Designing an antibody against a YqcC-like protein

A phenylalanine on a loop, right beside an arginine, is the landmark of this site on a YqcC-like domain-containing protein from Gammaproteobacteria. The binder is an antibody Fv, its heavy and light chains each numbered sequentially. Every structure and outcome here comes from computer modelling, not from experiment.

Target: MELSQCQARSAELLLEIEAEMRRIGLWAQEAPSAADLASPLPFCCDTLNFAQWLQFVFLPRMKILLEAGAALPSQCGLAPMAEESFRFVEINTVKISALLRQVDDTLTAGAENCSSH

Starting design: VH: EVQLQESGPSLVKPSQTLSLTCSVTGDTINNNGWSWIRKFPGNKLEYMGYISDSGTAYYHPSLKSRISITRDTSKNQYYLQLNSVTTEDTATYYCASVNGSVWGAGTTVTVSS VL: DIVLTQSPATLSVTPGDSVSLSCRASQSVGKRLHWYQQKSHESPRLLIKYASTLASGIPSRFSGSGSGTDFTLSINSVETEDFGMYFCQQTPFGSDTFGGGTKLEIK

Modelled complex:
Amino acid sequence: MELSQCQARSAELLLEIEAEMRRIGLWAQEAPSAADLASPLPFCCDTLNFAQWLQFVFLPRMKILLEAGAALPSQCGLAPMAEESFRFVEINTVKISALLRQVDDTLTAGAENCSSH
Amino acid sequence: EVQLQESGPSLVKPSQTLSLTCSVTGDTINNNGWSWIRKFPGNKLEYMGYISDSGTAYYHPSLKSRISITRDTSKNQYYLQLNSVTTEDTATYYCASVNGSVWGAGTTVTVSS
Amino acid sequence: DIVLTQSPATLSVTPGDSVSLSCRASQSVGKRLHWYQQKSHESPRLLIKYASTLASGIPSRFSGSGSGTDFTLSINSVETEDFGMYFCQQTPFGSDTFGGGTKLEIK
Repeated sequence: MELSQCQARSAELLLEIEAEMRRIGLWAQEAPSAADLASPLPFCCDTLNFAQWLQFVFLPRMKILLEAGAALPSQCGLAPMAEESFRFVEINTVKISALLRQVDDTLTAGAENCSSH
Repeated sequence: EVQLQESGPSLVKPSQTLSLTCSVTGDTINNNGWSWIRKFPGNKLEYMGYISDSGTAYYHPSLKSRISITRDTSKNQYYLQLNSVTTEDTATYYCASVNGSVWGAGTTVTVSS
Repeated sequence: DIVLTQSPATLSVTPGDSVSLSCRASQSVGKRLHWYQQKSHESPRLLIKYASTLASGIPSRFSGSGSGTDFTLSINSVETEDFGMYFCQQTPFGSDTFGGGTKLEIK
């Protein structure tokens, strides 16, 4: 799989993640404060829940990278973070968690294997 | 309505393996995550670990060398195995959903010679 | 390990009093702090999730607040069924920890 195919697959998955977040009610109408978004901790874990981090930090950052043709992260740890963060969410999160796992897998493959095709 | 029921021995000898079963009704085992928690004499709670809806198990570091949490989707059950028990493992063991909303009644296990 | 320190250990009150229970974490847990009630011979019951969100079926006299390291469970106008143990819990990847509990008892 070529690098451009990995970037295209990533872009497709990000759209599916937004659509699923909207469908199951995880997409917020209002952004967190600028101070909350500027947290130096991984996943903004002191100021944001995981859904807020996905919507207001991860997806916008990835969109910028994809539009610029820049290198994507080689791994993100989205799947284990989703499994932990959605423990207390009362809605069915199986599909959103599976999509996040596919992003992790695509990014790992894109770091090395996509350049060989 | 989701219901959880622990089953297993009430007495286990030191150095043996404690094996408990949680039977789940009202939900499909692979649609949710499921945990084991224990309460020691003296009202101290310890989170032992959970198995996620994908089948990945996560364990408390203090137990990682001797704990196993598994599931059987055909029986709609999940299991706790705790190896090499000592009297310090005497507790009431609970199964629970990972969101903390549903708990079994608990089963008291005494580790004694 | 993240240590959760609950205070006071015991709180003696008369029905109708309003009370606050404290949980302090040894390091920041954001809002990933949950509260449980456990009465004698019963299983724990989830009261508050994510520091301040009331769990389904829990009376509105219960509320939670805080983030980071300092958290409070408040009970407005304690009722006779509220006496028992209260535990806080923080949640990371199976290495969750519980506080030592606060016993709420009748004066």

The landmark pair is target F88 and R87, and a helix bearing E83 and E84 leads into it. Binder residues are marked heavy or light, and all others belong to the target. Each candidate is built from and compared with the current lead, initially the starting design.

Problem: What do light R32->K, Y50->V and T91->I do, one in each light CDR?

Solution: Predicted binding is greatly reduced, and the starting design stays. Light R32 hydrogen-bonds to the C45 backbone, light Y50 to the S85 backbone, and light Y50 and T91 both touch F88. The candidate has no reliable modelled placement, so the responsible substitution is unknown.

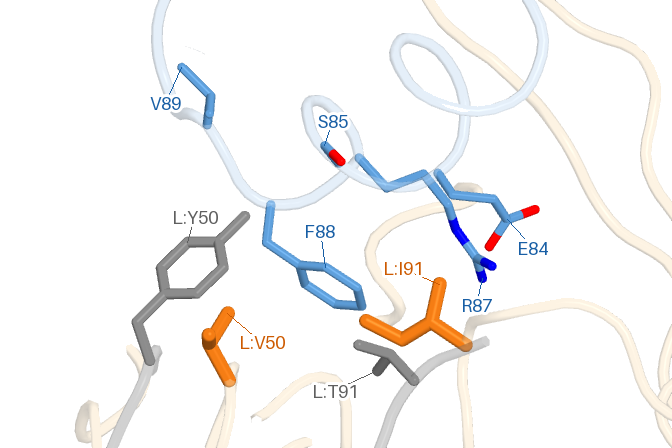
Light T91->I and Y50->V near target E84, S85, R87 and F88, with old side chains gray, new ones orange and target residues blue. These views use one predicted model apiece and draw its polar contacts as dashes; the text counts only contacts that most of the models share.

Problem: How do light P92->K, F93->R and D96->E fare in CDR-L3?

Solution: They are strongly disfavored by the calculation, which finds no convincing complex. Light F93 normally covers P80, M81 and E84, while light D96 forms a salt bridge with R87. Swapping the ring for a charge or lengthening the acid could each be costly.

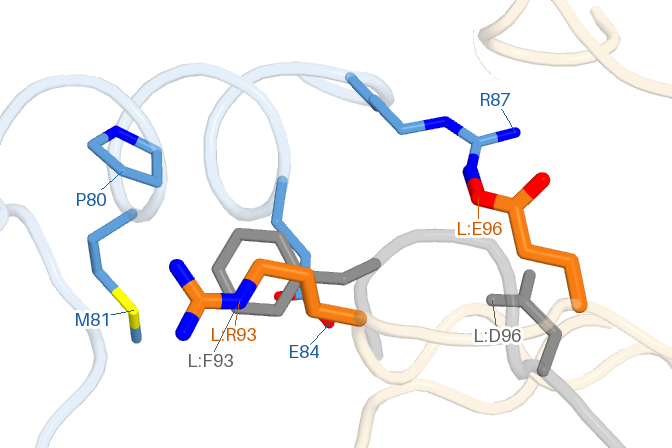
Light F93->R and D96->E near target P80, M81, E84 and R87.

Problem: What follows from heavy D53->Q in CDR-H2?

Solution: Predicted binding is improved, and this becomes the current lead. The aspartate sits near E83, acid against acid. Glutamine is uncharged and reaches V94, so it probably relieves repulsion while adding contact.

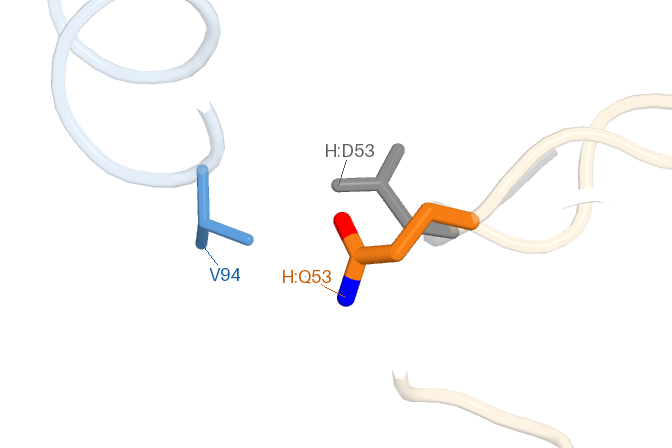
Heavy D53->Q beside target V94.

Problem: What about heavy Y50->F in CDR-H2 with light G30->H in CDR-L1?

Solution: The pair is predicted to be beneficial and is carried forward. Heavy F50 gives up the tyrosine's hydrogen bond to E84 but rests against E84 and R87. Where glycine only grazes C45 and D46, light H30 lies along D46, T47, L48 and N49. Light S28 also gains a hold on D46, while light F93 loses E84. The broader loop contact may explain the gain, but neither substitution is tested alone.

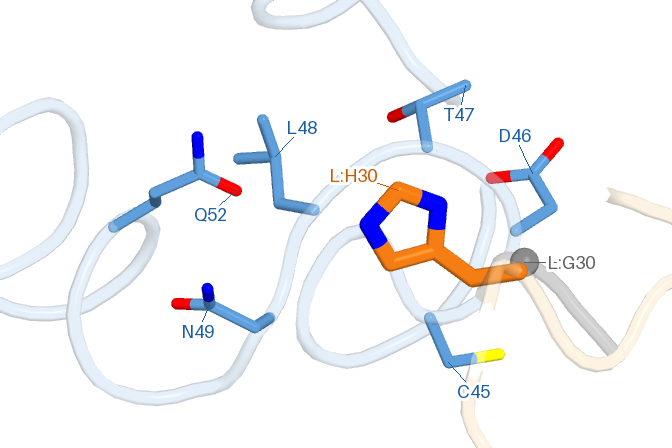
Light G30->H beside target C45, D46, T47, L48 and N49.

Problem: How does heavy Y58->F in CDR-H2 compare?

Solution: It is predicted to bind worse and is dropped. Both rings touch P80 and E83, but only tyrosine can hydrogen-bond to E83. That hydroxyl appears to be worth keeping.

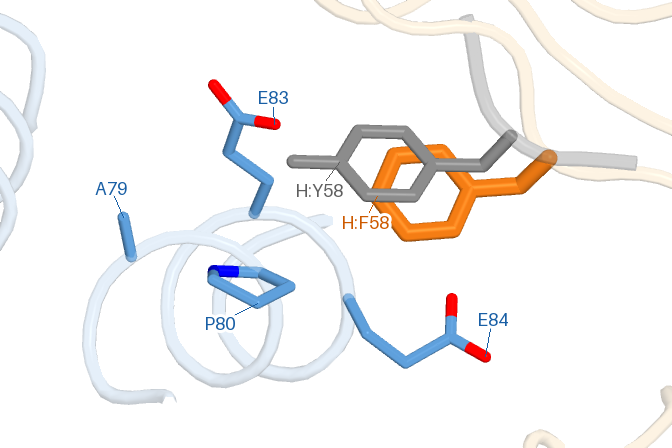
Heavy Y58->F beside target P80 and E83.

Problem: What happens with heavy S54->L, in the same loop?

Solution: The calculation favors it, making it the current lead. Serine hydrogen-bonds to E83 and R101. Leucine instead nestles among E83, S97, A98 and R101, bonding to R101 through its backbone. Heavy Q53 gains hydrogen bonds to T93 and S97, although a few contacts elsewhere lapse. Long charged side chains have hydrocarbon stems, and covering these plausibly outweighs the serine's lost bonds.

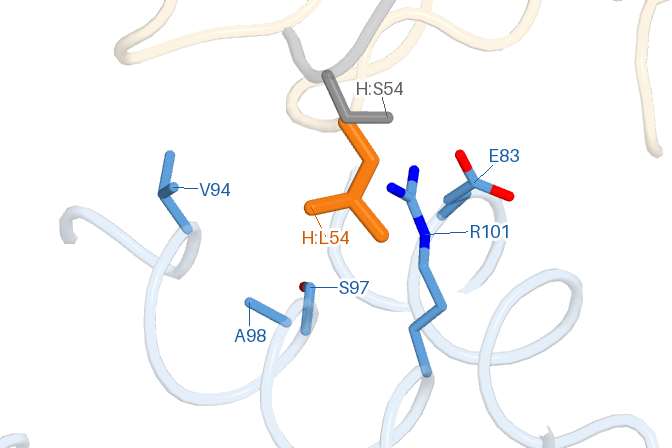
Heavy S54->L among target E83, S97, A98 and R101.

Problem: What is the effect of heavy S52->V and N99->S with light P92->A?

Solution: The combination is predicted to be highly deleterious, with no trustworthy binding geometry. In the current lead, heavy S52 hydrogen-bonds to E83, heavy N99 in CDR-H3 touches F88, and light P92 skims E84. Valine cannot supply the bond to E83, a possible but unisolated cause.

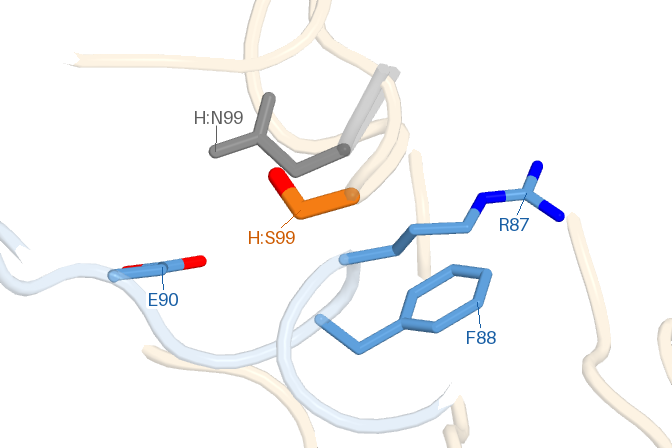
Heavy N99->S near target R87, F88 and E90.

Problem: Where do heavy Y58->D, light Y50->H and light D96->Q take the design?

Solution: This candidate is predicted to bind far worse, and its position on the target is uncertain. It puts an acid where heavy Y58 bonds to E83, shrinks the light Y50 ring against F88, and removes the light D96 charge that pairs with R87. Any of these could hurt.

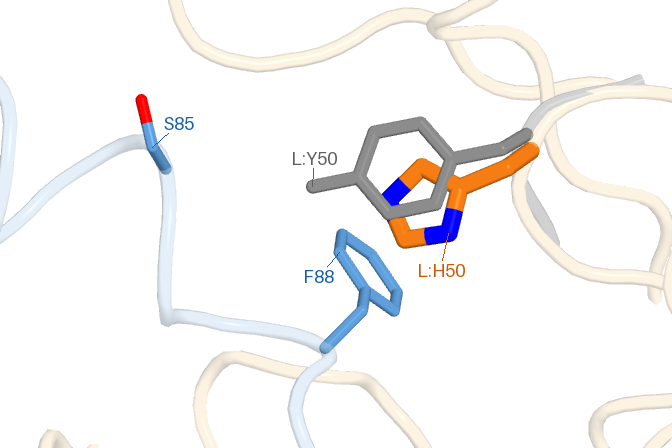
Light Y50->H near target S85 and F88, with the variant laid onto the earlier design's pose.

Problem: What does light H34->R do in CDR-L1?

Solution: Predicted binding is sharply reduced, and no dependable complex emerges. The histidine lies against F88. Arginine is longer and positively charged, so it probably crowds the space around that ring and may repel nearby R87.

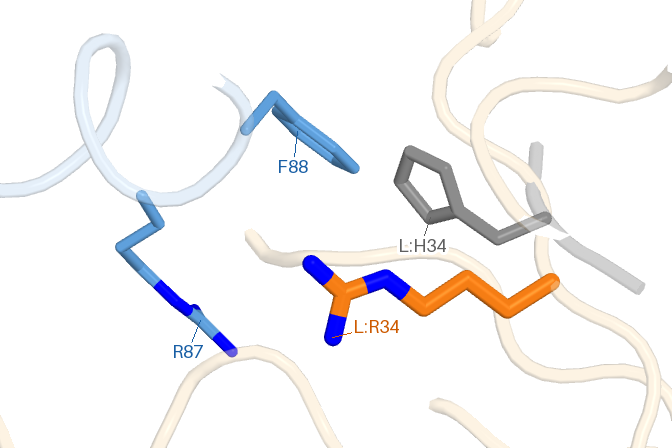
Light H34->R near target R87 and F88.

Problem: How do heavy N99->S and light P92->T perform together?

Solution: They are disfavored by the calculation, so the current lead stands. Heavy S99 only brushes R87 and F88, giving up the asparagine's firmer contact with the ring, and light T92 makes no consistent contact. Heavy Q53 loses its bonds to T93 and S97. Small gains around P80, E84 and R87 apparently do not compensate.

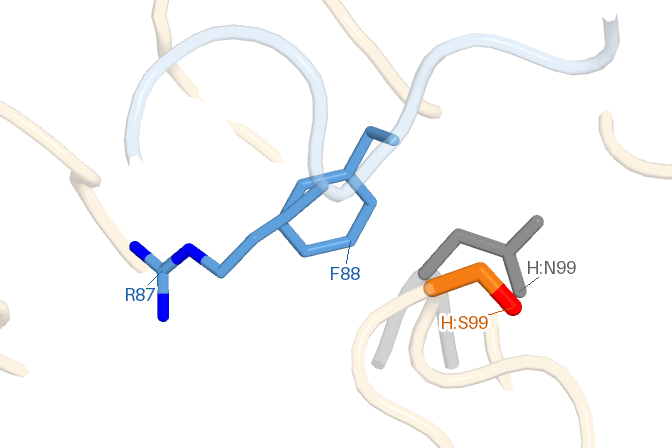
Heavy N99->S beside target R87 and F88.

Problem: What comes of heavy L54->P with light P92->R?

Solution: Predicted binding is much reduced. Heavy P54 still touches E83 and R101 but loses S97, A98 and the backbone bond to R101. Light R92 reaches C45, the antibody shifts on the target, and heavy Q53 lets go of T93 and S97. Proline may distort CDR-H2, though the arginine could also drive the shift.

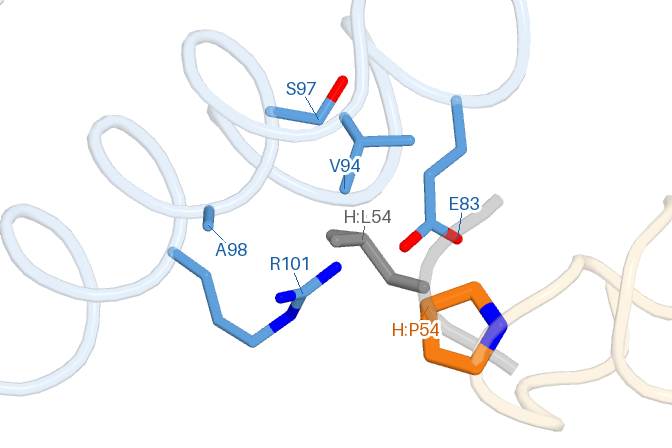
Heavy L54->P near target E83, S97, A98 and R101.

Problem: What if heavy N99->S and light P92->T are joined by light T91->Q?

Solution: The trio is predicted to bind better and becomes the current lead. Light Q91 keeps the threonine's contacts with R87 and F88 and adds hydrogen bonds to both the side chain and backbone of E84. Light T92 now bonds to E84 through its backbone, and heavy S99 pairs backbone to backbone with R87. The other two substitutions are disfavored without it, so the glutamine makes the difference in this setting, probably because its longer amide side chain reaches E84.

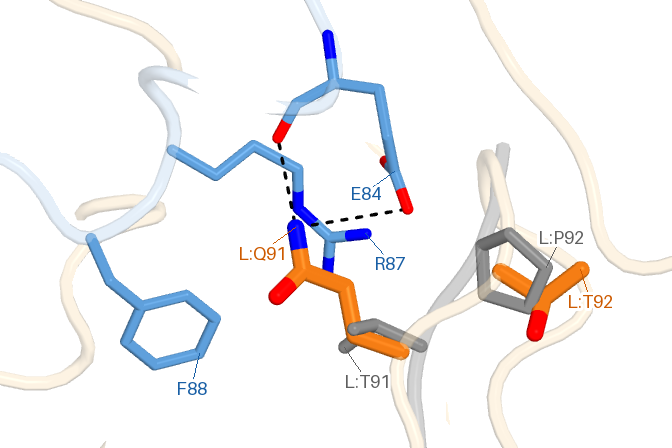
Light T91->Q and P92->T beside target E84, R87 and F88.

Problem: What results from heavy V98->T and S99->Q with light D96->E?

Solution: The calculation strongly disfavors them and yields no credible arrangement. All three original residues engage R87: heavy V98 by nonpolar contact, heavy S99 by its backbone and light D96 by charge. The fit around this arginine may leave little room for longer side chains, but the effects cannot be separated.

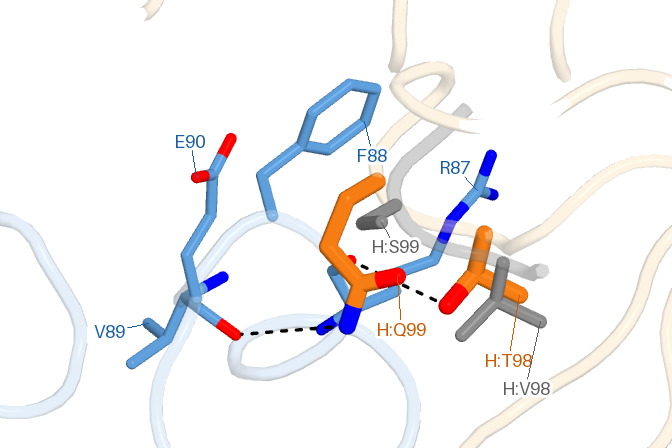
Heavy S99->Q and V98->T near target R87, F88 and E90.

Problem: How about heavy S99->G with light Y50->W and T92->Y?

Solution: The set is predicted to be neutral and is not adopted. Heavy G99 and light Y92 retain the backbone bonds to R87 and E84, which need no particular side chain. Light W50 still meets F88 but lacks the bond to S85. Light Q91 slips off R87 while heavy Q53 gains E83, so small changes may cancel.

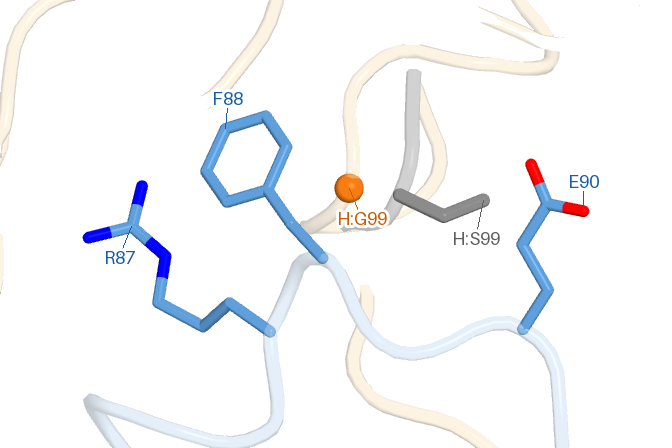
Heavy S99->G near target R87, F88 and E90.

Problem: What does light T92->S do by itself?

Solution: Predicted binding is essentially unchanged, and threonine stays. Serine makes the same backbone bond to E84, suggesting that the methyl group contributes little. A hydrogen bond from heavy N31 to target N92 disappears without evident cost.

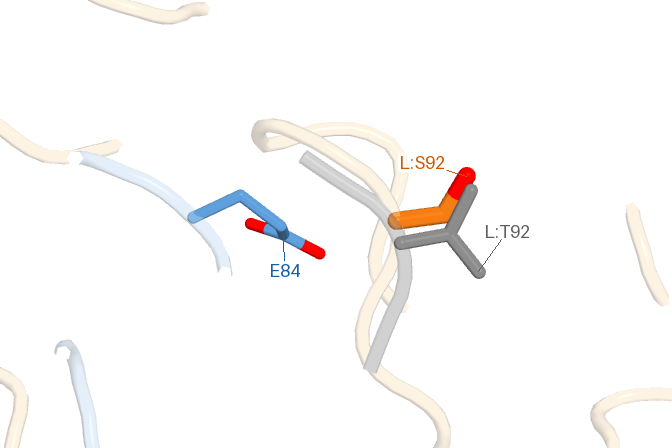
Light T92->S beside target E84.

The best design overall carries heavy Y50->F, D53->Q, S54->L and N99->S with light G30->H, T91->Q and P92->T. It is predicted to bind far better than the starting design, with a confidently modelled interface.

Final design: VH: EVQLQESGPSLVKPSQTLSLTCSVTGDTINNNGWSWIRKFPGNKLEYMGFISQLGTAYYHPSLKSRISITRDTSKNQYYLQLNSVTTEDTATYYCASVSGSVWGAGTTVTVSS VL: DIVLTQSPATLSVTPGDSVSLSCRASQSVHKRLHWYQQKSHESPRLLIKYASTLASGIPSRFSGSGSGTDFTLSINSVETEDFGMYFCQQQTFGSDTFGGGTKLEIK

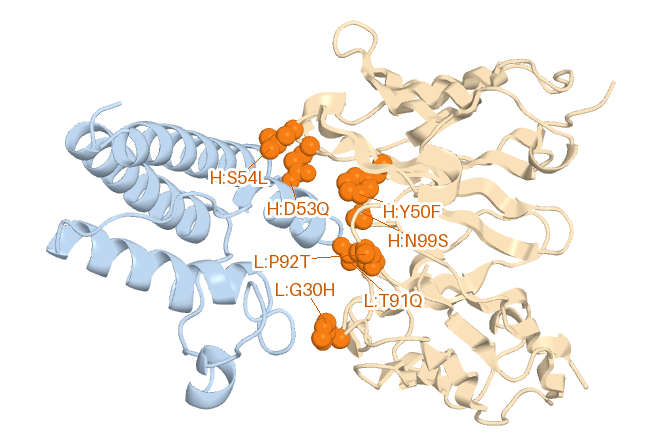
The whole final complex, with the target pale blue, the binder pale orange and side chains that differ from the start as orange spheres.

So what does this target want? The predictions favor enclosing F88 with rings and hydrocarbon, supplied by light H34, L46, Y50 and the stem of K49, whose charge pairs with E90. R87 is held by an acid at light 96, a hydrogen bond from heavy Y47, and nonpolar contact from heavy F50 and V98.

For the acidic helix, they favor uncharged hydrogen-bond donors: heavy S52, T56 and Y58 at E83, and glutamine at light 91 for E84, with light F93 covering P80. Glutamine at heavy 53 and leucine at heavy 54 extend the interface across T93 to R101, and light H30 adds the C45 and D46 loop. With light Q91 present, light 92 and heavy 99 work through their backbones and tolerate some variation.

The predictions argue against an acid at heavy 53, removing the heavy Y58 hydroxyl, and arginine at light 34. Proline at heavy 54 and replacements for light D96 also warrant caution, although they are disfavored only in combination with other substitutions.